User: How does a binder handle a site where acidic and basic side chains sit close together, beside a few nonpolar ones? The target is the plasmid maintenance system killer protein from Rhodospirillales, and the starting design is a 94-residue minibinder.

Target sequence: MINTYKNAKTRKVHETGEPKGSKGLDGERAARVLDILDAADGLNALPVLASYRVHKLKGDRDGQWSITVNLPWTVCFMPTDQGWDDVEITDYHKG

Starting design: MIEVKEYPYRVRFKYKNEDGNTLNVLLDRSGLVIIDKDGKILKEIPYPSAELFKPVVEKVEKILKKFGDKSSVDEVKEAIIKDVEELIKEFEEQ

Advisor: It has to accommodate both kinds of charge while fitting a largely helical surface. Here it does so with beta strands and their connecting loops. Every structure and binding effect we discuss comes from computation, not measurement. Each change is made to the running best, initially the starting design.

User: The first round is R29K. The binder's R29, in a loop, forms a salt bridge with target E28. What happens?

Advisor: Predicted binding is reduced. Lysine only grazes E28, and binder S30 and E44 lose their hydrogen bond and salt bridge to target R32. Charge alone seems insufficient, perhaps because lysine lacks arginine's reach and broad hydrogen-bonding tip.

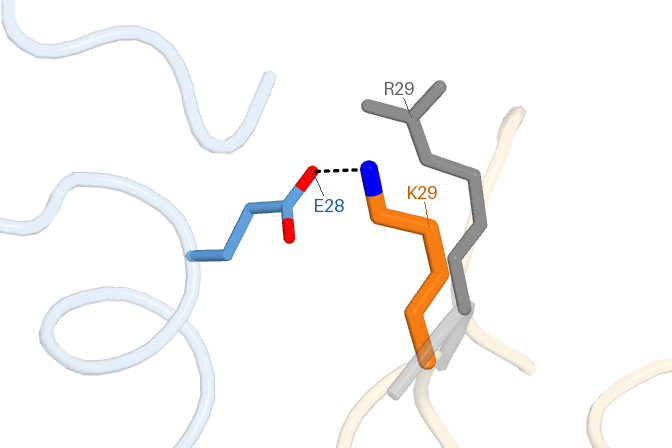
R29K beside target E28, with the old side chain gray, the new one orange and target residues blue. Throughout, dashed lines are the polar contacts of just the one model drawn; the description keeps to bonds found in a majority of the models.

User: What about E44R? That glutamate, on the fifth strand, pairs with target R32.

Advisor: The calculation disfavors it. The new arginine puts positive charge near R32, so repulsion probably replaces attraction. Binder R12 also loses its bridge to target D35, and binder V33 its packing on R32.

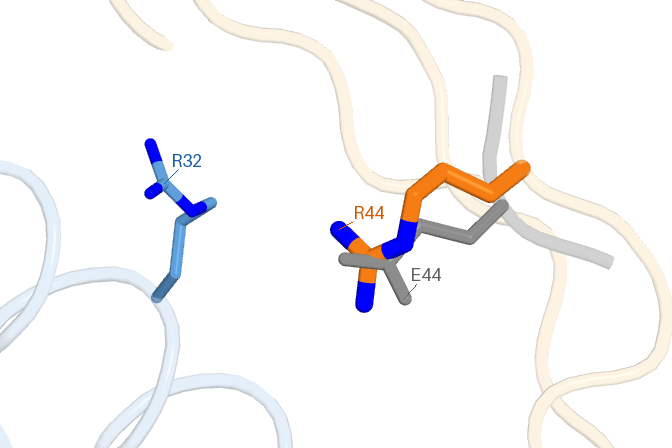
E44R with target R32.

User: Next, R12F with L26E. On the second strand, R12 bridges target D35 and D38; on the third, L26 rests against target D35 and I36.

Advisor: This variant is far less likely to bind, by the model, and has no reliable placement. Removing a cation and adding an anion near target aspartates could explain that, but the two effects cannot be separated.

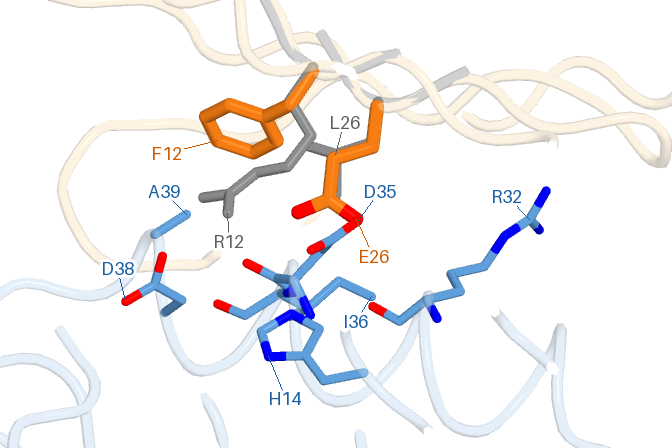
R12F and L26E laid onto the earlier pose, near target D35, I36 and D38.

User: And R29D, replacing the arginine paired with target E28?

Advisor: Predicted affinity is much lower, and the model finds no convincing arrangement. Aspartate would face another acid, presumably turning a salt bridge into repulsion.

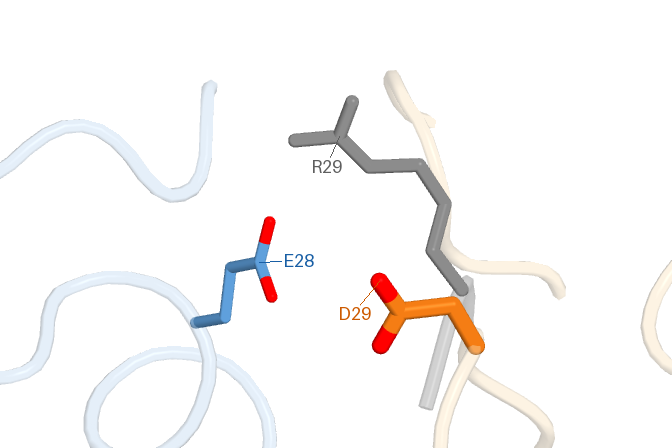
R29D with target E28.

User: D28A changes a third-strand aspartate that bridges target R32. How does it fare?

Advisor: It is computed to be unfavorable, with the binder's position left uncertain. Alanine has no charge to offer R32, which is the likely cost.

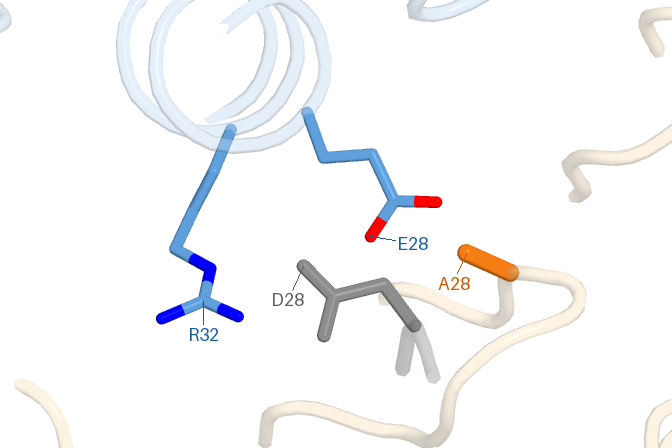
D28A with target E28 and R32.

User: What does V33P do? The valine sits on the fourth strand, against target R32.

Advisor: Predicted binding is reduced. Proline still packs against R32, so the contacts do not explain the loss. It may suit the strand poorly, since it restricts the backbone and lacks an amide hydrogen.

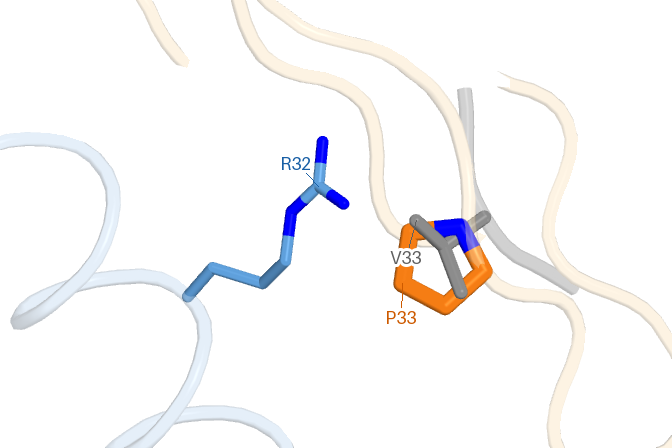
V33P with target R32.

User: Now E44F, again at the glutamate that pairs with target R32.

Advisor: The design is less likely to bind, by the model. The ring hardly reaches R32, and binder S30 and V33 lose their contacts with it too. Both replacements of E44 suggest that this acid helps organize the contacts around R32.

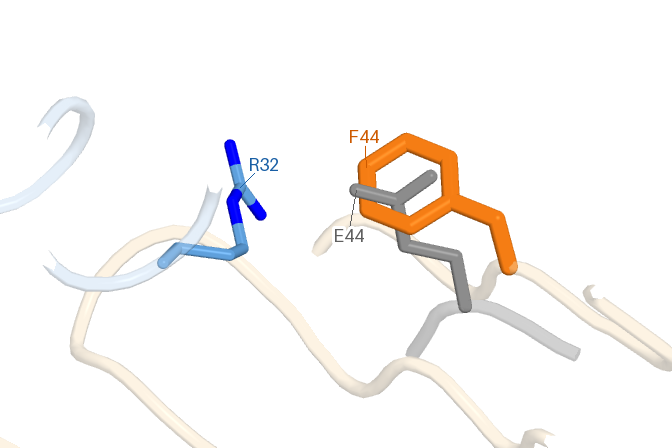
E44F with target R32.

User: What about D28N, putting an amide in place of the acid that bridges target R32?

Advisor: The calculation strongly disfavors it, and no dependable pose emerges. Asparagine keeps roughly the shape but loses the charge, so together with D28A it points to charge as the requirement. Why it fares worse than alanine is unclear.

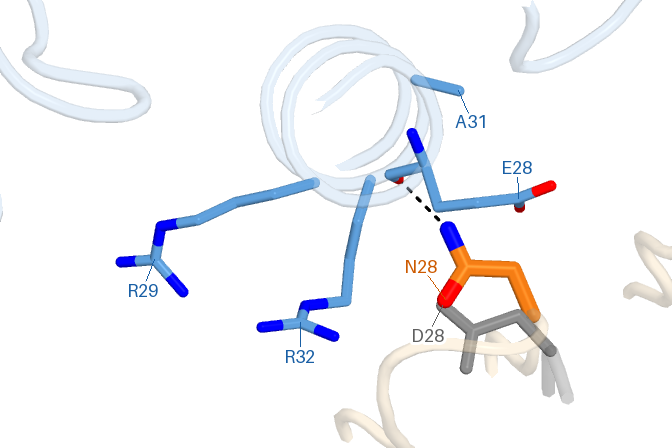
D28N with target E28, R29, A31 and R32.

User: Then R10L. This second-strand arginine bridges target D35, hydrogen-bonds to the backbone of target H14, and packs against H14, A31 and D35.

Advisor: Predicted affinity is far lower, with no trustworthy placement. Leucine can pack, but its side chain supplies neither polar interaction, and those probably anchor this part of the binder.

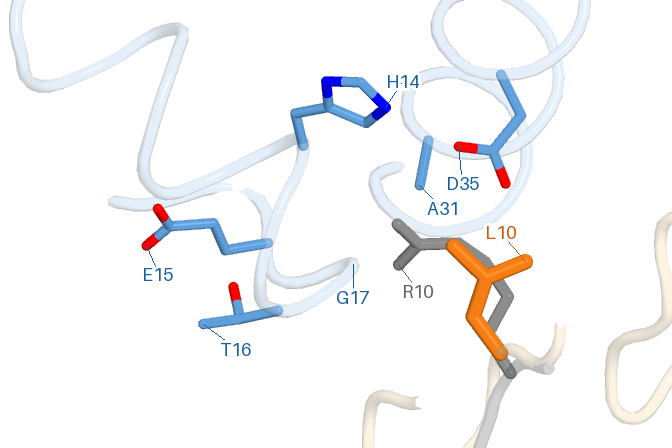
R10L laid onto the earlier pose, near target H14, A31 and D35.

User: How about R12E, at the arginine that bridges target D35 and D38?

Advisor: It is computed to be highly unfavorable, and the complex is poorly defined. Glutamate beside two target aspartates would probably be repelled. That leaves open whether this position needs a positive charge.

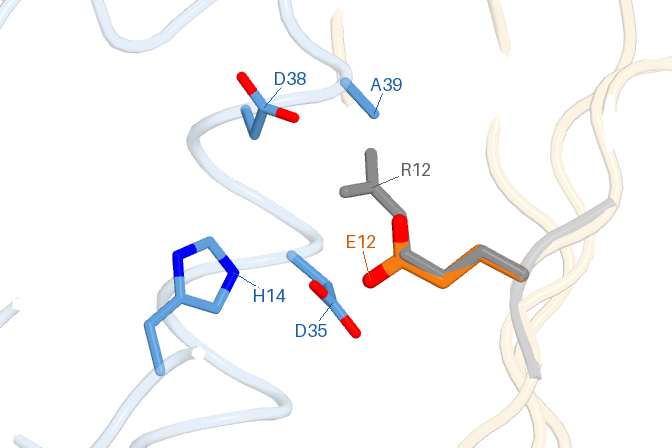
R12E laid onto the earlier pose, near target D35 and D38.

User: R10M and R29N come together. R10 holds target H14, A31 and D35, while R29 pairs with target E28.

Advisor: Predicted binding is sharply reduced, and the model cannot settle on a pose. Two salt bridges become impossible at once, which fits the earlier rounds, though neither change's share is known.

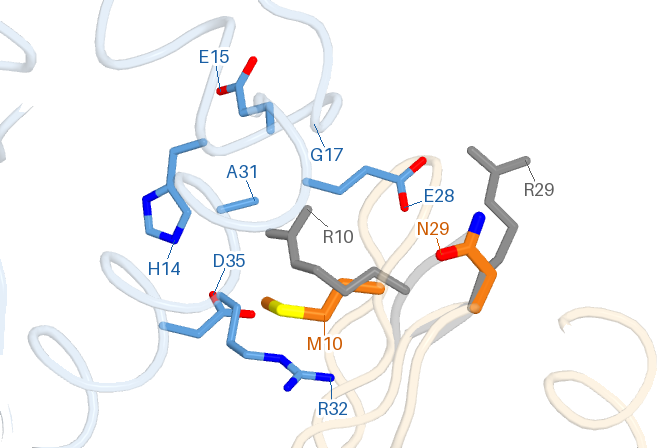
R10M and R29N laid onto the earlier pose, near target H14, E28 and D35.

User: What about K40R? That loop lysine lies against target V48.

Advisor: The calculation favors it, and it becomes the running best. Arginine packs against target A45 instead. No salt bridge appears, so the gain may come from a better fit of the longer, flat-tipped side chain.

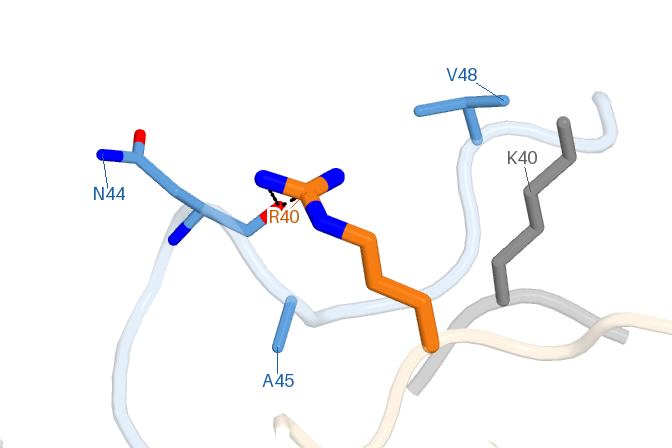
K40R with target N44, A45 and V48.

User: Next, R12N with D38K. R12 bridges target D35 and D38. The binder's own D38, in a loop, shares a backbone hydrogen bond with target D41, bringing two acids close.

Advisor: Predicted affinity is higher, and both changes join K40R in the running best. N12 hydrogen-bonds to target D35, while K38 keeps the backbone bond and packs against D41. Binder L26 loses its packing on D35. Relief of repulsion at D41 is a plausible reason, but neither change is tested alone. In this combination, at least, the R12 salt bridges are dispensable.

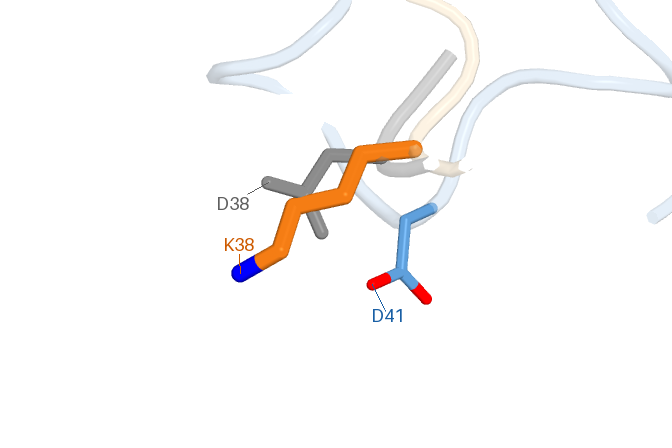
D38K with target D41.

User: And R29L with R40K? R29 pairs with target E28, and R40 rests on target A45.

Advisor: The pair is much less likely to bind, by the model, and yields no credible pose. I suspect the lost E28 bridge, since the starting design accommodates lysine at position 40, but this round cannot assign the cause.

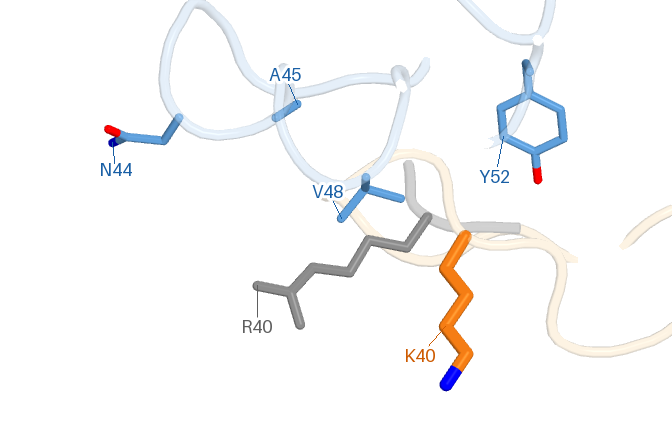
R40K with target N44, A45, V48 and Y52.

User: How does R10W fare? R10 still contacts target A31, D35 and the backbone of H14.

Advisor: It is strongly disfavored by the calculation, with the binding geometry unresolved. Tryptophan is large but neutral and rigid, and probably cannot reproduce arginine's simultaneous hold on H14 and D35.

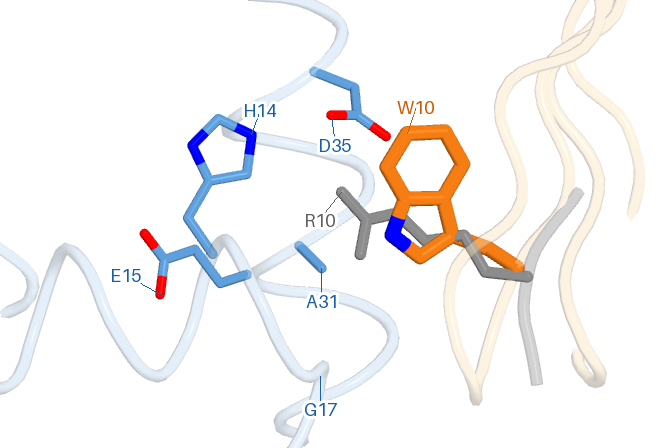
R10W laid onto the earlier pose, near target H14, A31 and D35.

User: Now I35L, on the fourth strand. In the running best, this isoleucine only brushes target A39.

Advisor: Predicted binding is improved, and the change is carried forward. Leucine packs against target I36, a contact isoleucine makes in the starting design but has since lost. Branching farther from the backbone may let leucine reach that nonpolar surface more easily.

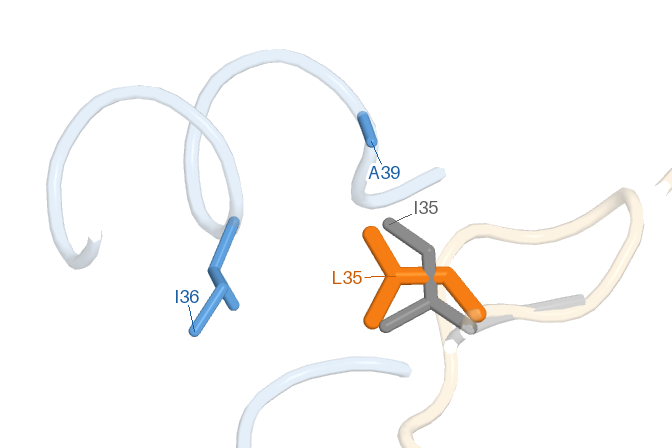
I35L with target I36 and A39.

User: What about R29G, removing the side chain that bridges target E28?

Advisor: Predicted affinity is lower. Glycine makes only marginal contact with E28. The penalty is milder than with aspartate, consistent with losing an attraction without adding a repulsion.

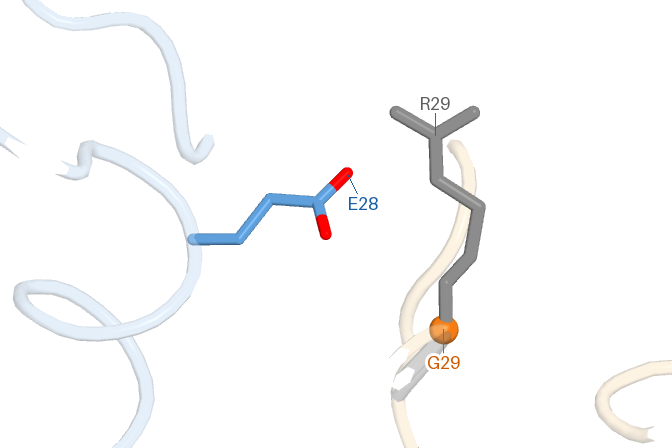
R29G with target E28.

User: Then L26I with S30Q. Binder L26 again lies against target D35, and S30, in a loop, hydrogen-bonds to target R32.

Advisor: Predicted binding is essentially unchanged, so the running best stays. I26 keeps the D35 packing, and Q30 hydrogen-bonds to target D26 instead. One polar contact may simply replace another, though opposing effects could also cancel.

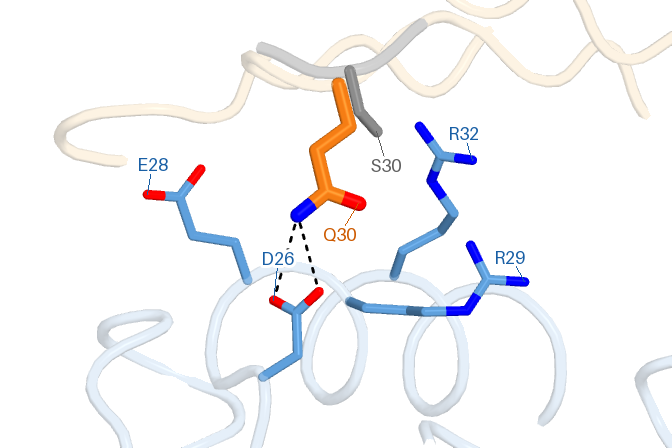
S30Q with target D26, E28, R29 and R32.

User: And Y9N, at a loop tyrosine that just skims target E28?

Advisor: Predicted affinity is about the same, and the change is not kept. Asparagine makes equally little contact, suggesting that this position contributes little to the interface.

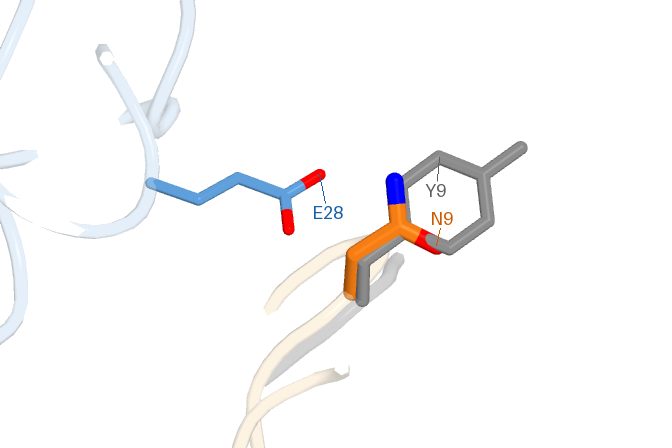
Y9N with target E28.

User: Which design comes out best overall?

Advisor: The one carrying R12N, I35L, D38K and K40R. It is far more likely to bind than the starting design, by the model, and its interface is predicted with confidence.

Final design: MIEVKEYPYRVNFKYKNEDGNTLNVLLDRSGLVILDKKGRILKEIPYPSAELFKPVVEKVEKILKKFGDKSSVDEVKEAIIKDVEELIKEFEEQ

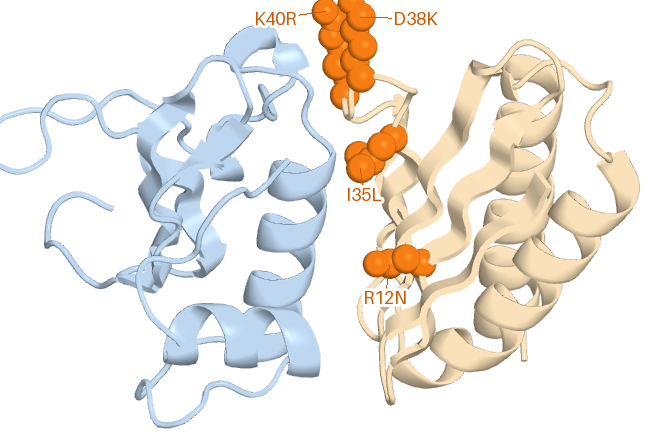
The final complex, with the target pale blue, the binder pale orange and side chains that differ from the start as orange spheres.

User: So what does this target want from a binder?

Advisor: The predictions favor matching its charges one by one. Binder R10 ties target D35 to the H14 backbone, binder R29 pairs with target E28, and binder D28 pairs with target R32. Every variant altering one of these three has reduced predicted binding, even with a close relative such as lysine at 29 or asparagine at 28. Binder S30, V33 and the G31 backbone also surround R32. Glutamate is preferred at binder position 44, although in the final model it hydrogen-bonds to and packs against target Y52 instead of bridging R32.

Beyond those charge pairs, the calculation favors leucine at binder position 35 against target I36 and arginine at 40 against target A45, with binder I41 covering target P47 and Y52. Asparagine at 12 and lysine at 38 are favored as a pair, facing target D35 and D41. Position 9 appears tolerant, as do 26 and 30 for the one combination of isoleucine and glutamine.

The predictions argue against acids facing target E28, D35 or D38, a positive charge facing target R32, proline at binder position 33, and nonpolar replacements for the binder's R10, D28 or E44.